Engineer: The target is a bacterial DUF1036 domain-containing protein, with this sequence: MLKFVNATTQDIWVSYMFYSPDVCSDEGGNWQAIGWYHMAPGGSTVPYANDLDDVHNRYWCYYAENADRSVVWAGPYSVYAPENGAAFNRCYQIGDTASRIIGMRLFDVGDNDNFTMTLTR

The starting nanobody, numbered sequentially along its chain, is: QVQLQESGGGLVQAGGSLRLSCAASGSTSRIYEMGWYRQAPGKEREFVAAITRTGLMAYADSVKGRFTISRDNAKNTVYLQMNSLKPEDTAVYYCAVRLGGSSGYTYWGQGTQVTVSS

The predicted pose of the binder on its target:
């Protein structure tokens, strides 16, 4: 499973992305982005419940932000996400006119079936 | 160890195009991310573009729409197609790779000069 922990004093929204060539072909960019997941201060979420090894790629991505975007956890891999914060499940390179761009950050889950990402200030 | 060989730099007029190549050799099976950085005289090295083995691509805002990164996984080679070149693109362009399991970039090339005349 992939677990996020909000170790901050703020509400956090997180999205994640994983290698998914069977669902998202070459035209979709071979990666699948899913969000938004809300965590109250001190809260947690498990957005991906299956064994991480089933993805066949140890590198995953995430993006997280607080309510006013004064704090973000970001990286260079641009992804379309709904501007209105709606739930989404889409291929990496697919967007629409209701999307904004977020910057996904790579992280390594290793050879583990389970991984916890703890967000701190 | 990984060795990186850049090629394709040179002198070009503004509005022109160049294609950079970077071939990796040695212990290449662990290469996950390949990228391009550039450094103009008197400036900090800046990110240009990166691509992963699994198809993620990233670009600096200053090059989006003009530059295209691609890779050939079988050849462990990354390419940077540079179109609509501007004088401010003048720099030494460095290839860099990150191995799987590494926290940062592990190997850098020697660099190739790109000069854009007005």

Analyst: All structures and binding changes here are computed, not measured, and reflect how a structure prediction model rates each variant's interface.

Engineer: The first round is E33L+A58W+G100W, with one mutation in each of the binder's CDR loops. What happens?

Analyst: The combination is predicted to weaken binding. It adds hydrophobic side chains to CDR1, CDR2 and CDR3, but the model cannot place either this variant or the starting nanobody reliably on the target, so contacts offer no explanation. The starting sequence remains the template, the best design so far, on which each round builds.

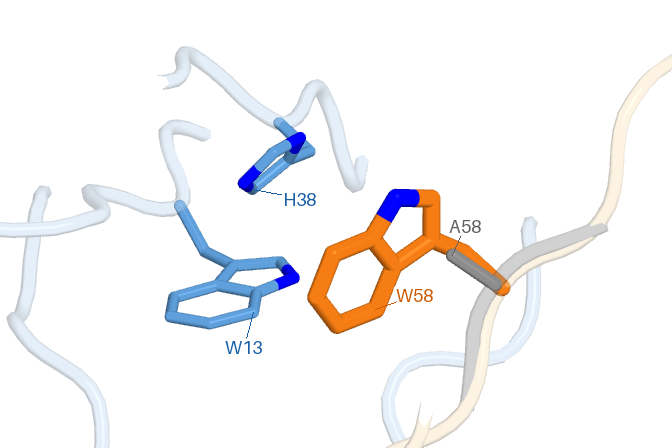
A58W near target W13 and H38, with the old binder laid onto the new pose; close-ups show the old side chain in gray, the new one in orange and target residues in blue. Throughout, dashed lines are the polar contacts of just the one model drawn; a bond that most other predictions lack is treated as absent in the text.

Engineer: What about A58K, in CDR2?

Analyst: This variant is less likely to bind, by the model. A long, positively charged side chain replaces a methyl group, and the docking stays uncertain, so the loss cannot be traced to any contact. The alanine is kept.

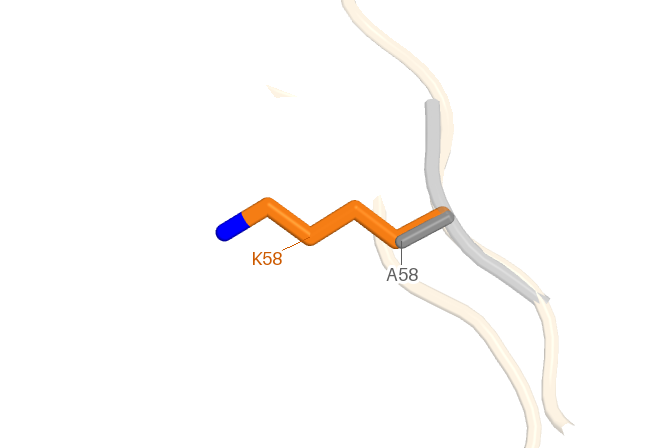
A58K, with the old binder laid onto the new pose and no target residue close enough to draw.

Engineer: And A58W by itself?

Analyst: It is predicted to destabilize the complex. Tryptophan offers a broad surface for burial, yet the binder still has no dependable position. Both bulky replacements for A58 fare worse than alanine, and the template is unchanged.

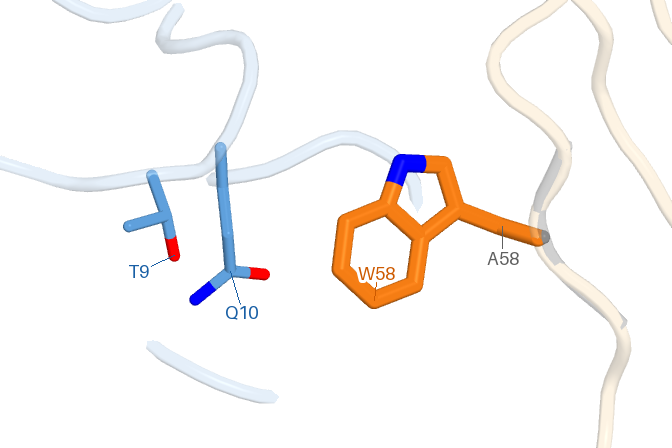
A58W near target T9 and Q10, with the old binder laid onto the new pose.

Engineer: How does G100K do, in CDR3?

Analyst: The model expects weaker binding. Replacing glycine adds a charge and restricts the shapes the loop can take, but without a trustworthy structure there is no telling whether either matters. G100 stays.

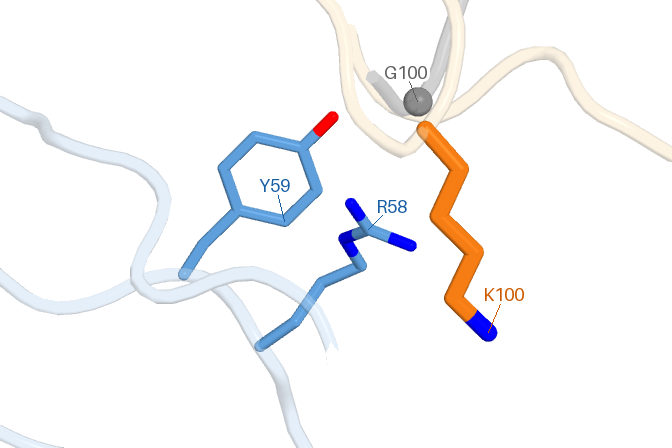
G100K with target R58 and Y59.

Engineer: What does T54Y do, in CDR2?

Analyst: It is predicted to strengthen binding. With threonine the binder has no settled position, whereas with tyrosine it docks in a defined way. The new ring lies against target Y19, W31 and N57, and the residue forms a backbone hydrogen bond with W31. Target Y19 and W31 are aromatic strand residues, so the likely benefit is a broad ring meeting a surface that the short threonine cannot cover. T54Y enters the template.

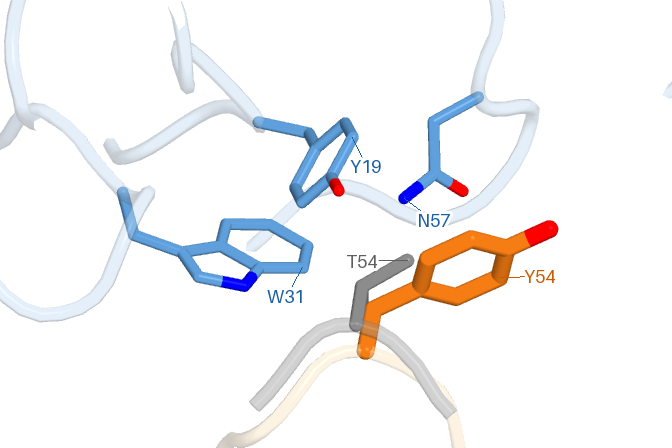
T54Y with target Y19, W31 and N57.

Engineer: Next is Y32V+Y54D+G55I, spanning CDR1 and CDR2.

Analyst: That set is predicted to destabilize the complex severely. In the template, binder Y32 rests on target Y59 and L106, Y54 covers the patch around target W31, and G55 just grazes target Y92. The variant removes both rings, brings a negative charge to an aromatic surface and crowds a glycine position, and its placement becomes unreliable. Any of these could contribute, and none is carried forward.

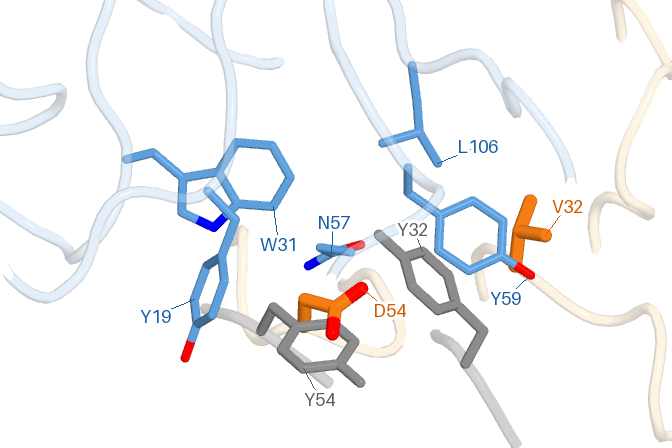
Y54D and Y32V with target Y19, W31, N57, Y59 and L106.

Engineer: What comes of Y54G alone?

Analyst: Binding is predicted to weaken. Glycine has no side chain to lay against target Y19, W31 and N57, and the defined docking disappears. It could in principle still make a backbone hydrogen bond, which suggests that the ring is what holds this part of the loop in place. The template keeps Y54.

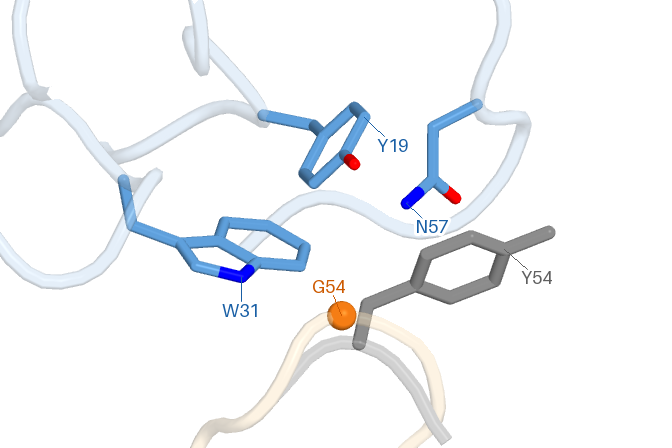
Y54G with target Y19, W31 and N57.

Engineer: How about A58V?

Analyst: By the model, the variant is far less likely to bind. The template's A58 nestles against target P76 and Y77, while with valine the model loses confidence in the whole arrangement. Valine adds only two methyl groups, but they branch close to the backbone, so the fit here is probably tight. That agrees with the earlier lysine and tryptophan results, although those come from a binder with no settled position. A58 stays.

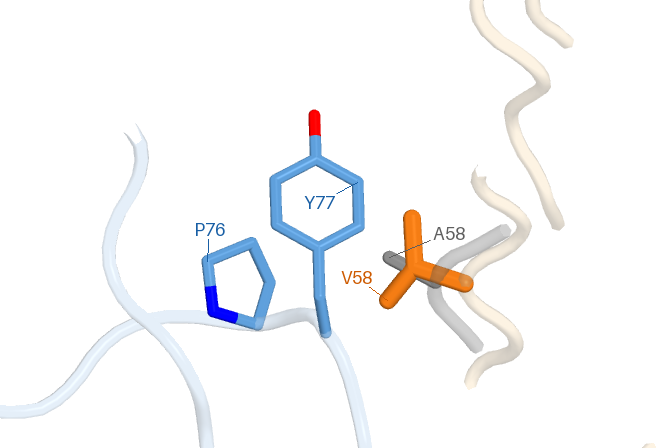
A58V with target P76 and Y77.

Engineer: And Y54K+L56I+A58S, all within CDR2?

Analyst: A large loss of binding is predicted. The template's L56 sits among target M17, W31, Y77 and Y92, between the patches that Y54 and A58 touch. Isoleucine moves the branch point of that side chain, lysine replaces a ring with a flexible cation, and serine adds a hydroxyl at a snug contact. No reliable docking survives. The three effects cannot be separated, and the template stands.

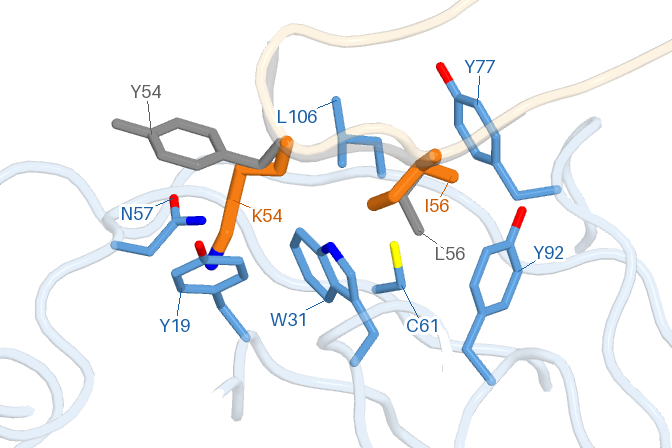
Y54K and L56I laid onto the earlier design's pose, with target Y19, W31, N57, Y77 and Y92 among the residues drawn.

Engineer: What does the model make of E33N, in CDR1?

Analyst: It predicts a strongly destabilized complex. Binder E33 forms a hydrogen bond with target Y77, and with asparagine the binder's position becomes uncertain. A carboxylate is a good acceptor for a tyrosine hydroxyl. Asparagine is neutral and one carbon shorter, so it plausibly lacks the reach or the charge for that role. E33 is retained.

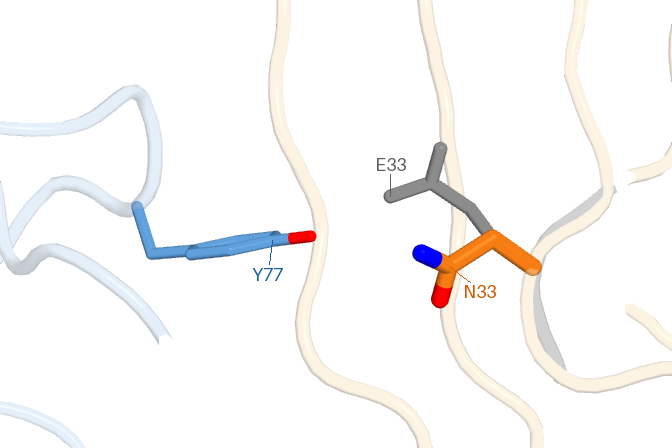
E33N laid onto the earlier design's pose, with target Y77.

Engineer: Now Y32F, in the same loop?

Analyst: This mutation is predicted to stabilize the complex. Phenylalanine leans on target Y59 and L106 just as tyrosine does, while elsewhere binder L56 loses its contact with target M17. Those contacts do not explain the gain. One possibility is that a ring without a hydroxyl is easier to bury beside a leucine and an aromatic residue. Y32F joins T54Y in the template.

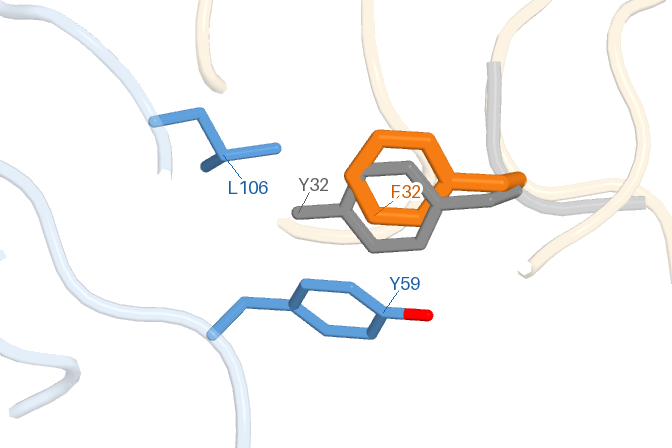
Y32F with target Y59 and L106.

Engineer: What about G104E, in CDR3?

Analyst: Predicted binding is essentially unchanged. Neither glycine nor glutamate makes a consistent contact with the target, so the position seems to tolerate a charged side chain without profiting from it. The template stays as it is.

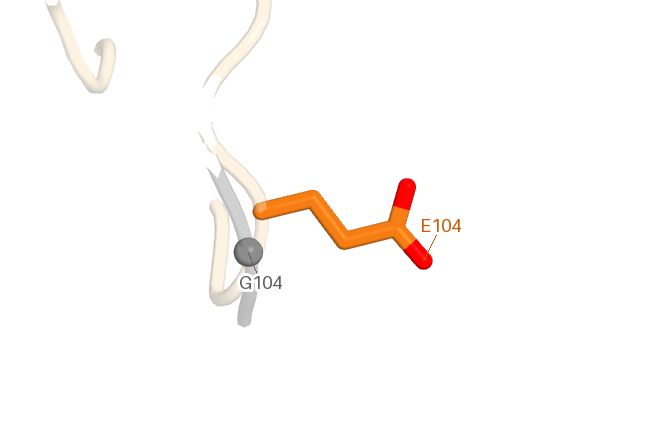
G104E, with no target residue close enough to draw.

Engineer: How does Y54I fare?

Analyst: It is predicted to weaken binding sharply. In the current template, Y54 touches target Y59 as well as Y19, W31 and N57, and it keeps its backbone hydrogen bond with W31. With isoleucine the docking is no longer dependable. Hydrophobicity alone therefore seems insufficient: like the original threonine, isoleucine is branched and lacks the flat face and reach of tyrosine. Y54 remains.

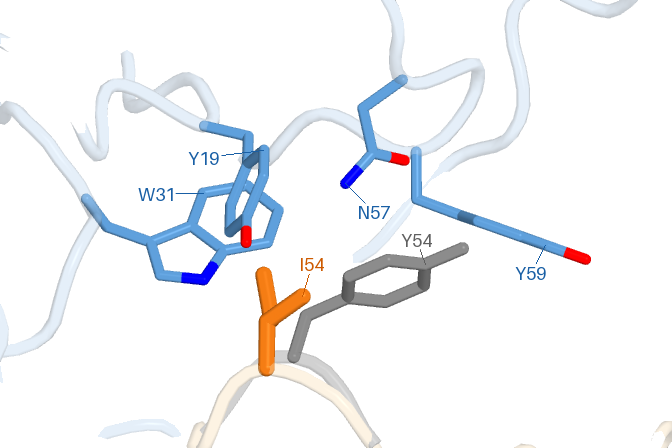
Y54I laid onto the earlier design's pose, with target Y19, W31, N57 and Y59.

Engineer: And R53I+Y54D+T106D, across CDR2 and CDR3?

Analyst: The variant is much less likely to bind, by the model, which can no longer place it with confidence. Binder R53 and T106 have no lasting target contacts in the template, so losing the Y54 ring is the natural suspect, in line with the glycine and isoleucine results. The set also makes the binder more negative, though, and no single cause is isolated. All three are dropped.

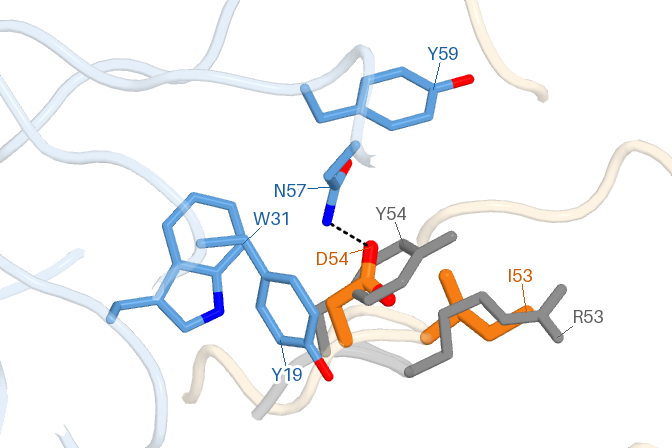
Y54D and R53I with target Y19, W31, N57 and Y59.

Engineer: What happens with R30S+G101F+G104E, in CDR1 and CDR3?

Analyst: Together they are predicted to strengthen binding greatly. Binder G101 only brushes target Y59, whereas F101 spreads across target Y59, L106, F107 and D108. That puts a second phenylalanine on the largely hydrophobic strand surface that binder F32 already uses. Binder positions 30 and 104 make no steady contact before or after, and G104E alone is neutral. G101F is thus the likeliest source of the gain, although a share for R30S or for the combination cannot be excluded. All three enter the template.

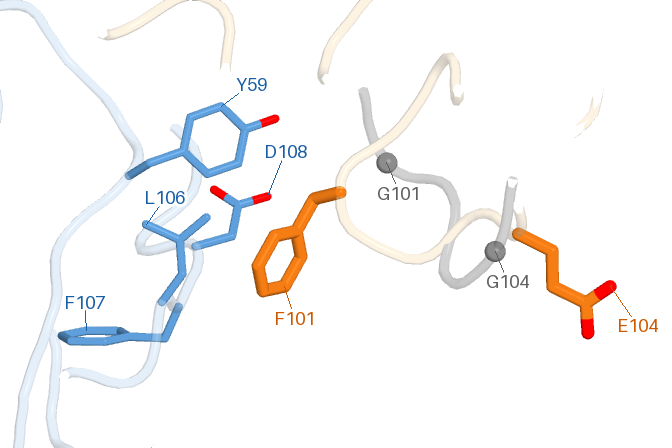
G101F and G104E with target Y59, L106, F107 and D108.

Engineer: Next comes T52V+L56D+F101Y, in CDR2 and CDR3.

Analyst: The model predicts a major destabilization and finds no reliable docking. In the template, binder T52 lies against target Y77, L56 fits among target W31, Y77 and Y92, and F101 covers the patch around target L106. Burying an aspartate among three aromatic rings should be costly, which makes L56D a plausible cause. However, removing the hydroxyl at 52 or adding one at 101 may also hurt. The template is unchanged.

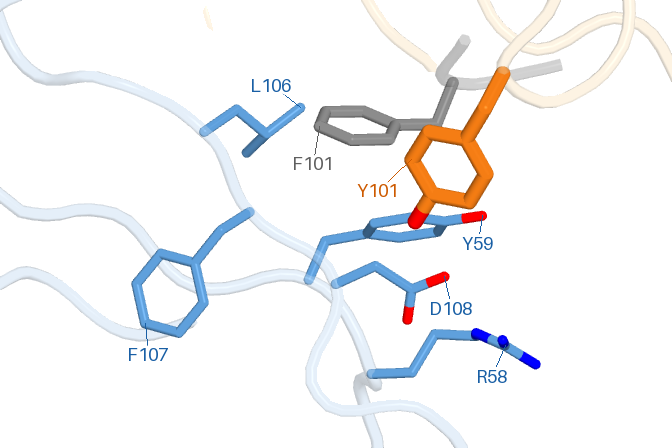
F101Y laid onto the earlier design's pose, with target R58, Y59, L106, F107 and D108.

Engineer: What about R98K+S102E+Y105F, all in CDR3?

Analyst: This variant is more likely to bind, by the model. Binder R98 has only a glancing contact with target Y77, and K98 has no steady one. Binder positions 102 and 105 make no regular contact in either form. The contacts therefore leave the improvement unexplained; an indirect effect on the loop that presents F101 is only a guess. The three are carried forward as a group.

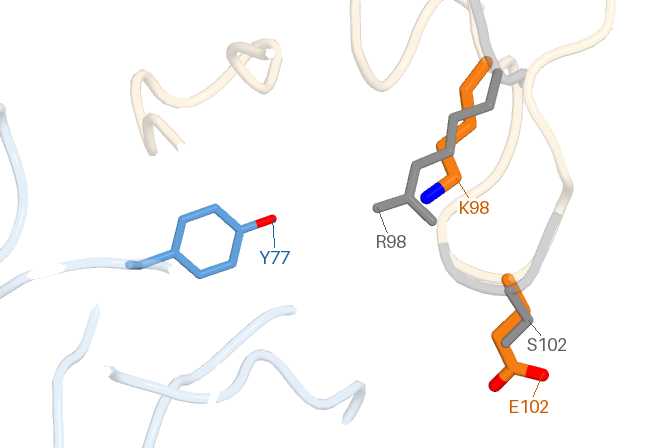
R98K and S102E with target Y77.

Engineer: And Y54F+L56S+F101N, in CDR2 and CDR3?

Analyst: These are predicted to weaken binding drastically, and the binder's position again becomes uncertain. Serine and asparagine are small and polar, so they probably cannot replace L56 against target W31, Y77 and Y92, or F101 against target Y59, L106, F107 and D108. Y54F keeps its ring, but with the other two mutations present, the value of the tyrosine hydroxyl remains unknown. The template stands.

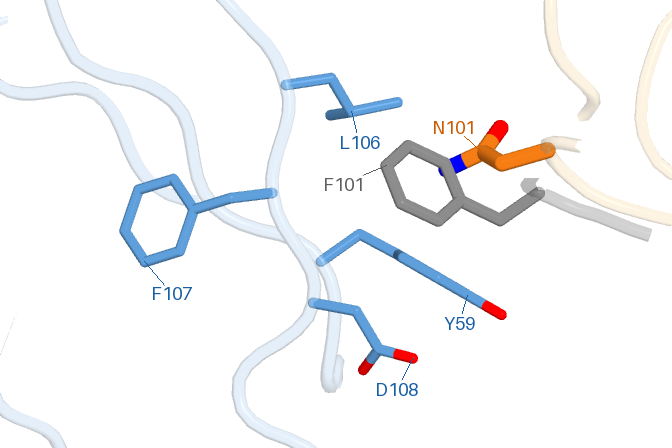
F101N laid onto the earlier design's pose, with target Y59, L106, F107 and D108.

Engineer: Which design comes out best overall?

Analyst: The one carrying R30S+Y32F+T54Y+R98K+G101F+S102E+G104E+Y105F. It has a confidently modelled interface and is far more likely to bind than the starting nanobody, by the model. Its sequence is: QVQLQESGGGLVQAGGSLRLSCAASGSTSSIFEMGWYRQAPGKEREFVAAITRYGLMAYADSVKGRFTISRDNAKNTVYLQMNSLKPEDTAVYYCAVKLGFESEFTYWGQGTQVTVSS

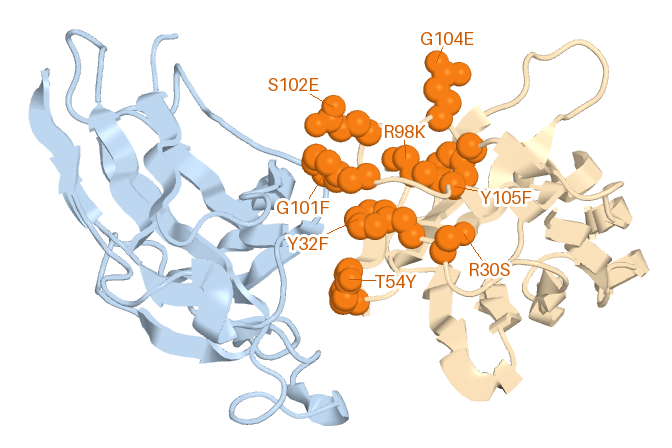
The whole final complex, with the target in pale blue, the binder in pale orange and side chains that differ from the start as orange spheres.

Engineer: So what does this target want from a binder?

Analyst: The predictions favor rings and well-fitted nonpolar side chains against its aromatic-rich surface. Binder position 54 does best with tyrosine, which covers target Y19, W31, N57 and Y59 and makes a backbone hydrogen bond with W31. Phenylalanines at 32 and 101 share target Y59 and L106, with F101 extending to F107 and D108, though its benefit is inferred from a combined change.

The rest of CDR2 completes the modelled interface. Binder L56 lies among target W31, Y77 and Y92, T52 meets target Y77, M57 makes a backbone hydrogen bond with target Y92, and a small A58 fits against target P76 and Y77. Glutamate at binder 33 is also worth keeping: its hydrogen bond with target Y77 is not listed among the final contacts, but asparagine there brings a large predicted loss in an earlier template.

The predictions argue against giving up the ring at 54 or enlarging 58. Less directly, since the evidence comes from combined mutations, they disfavor small polar or charged residues at 56 and a small polar one at 101. New charges appear best tolerated at positions such as binder 102 and 104, which make no steady contact with the target.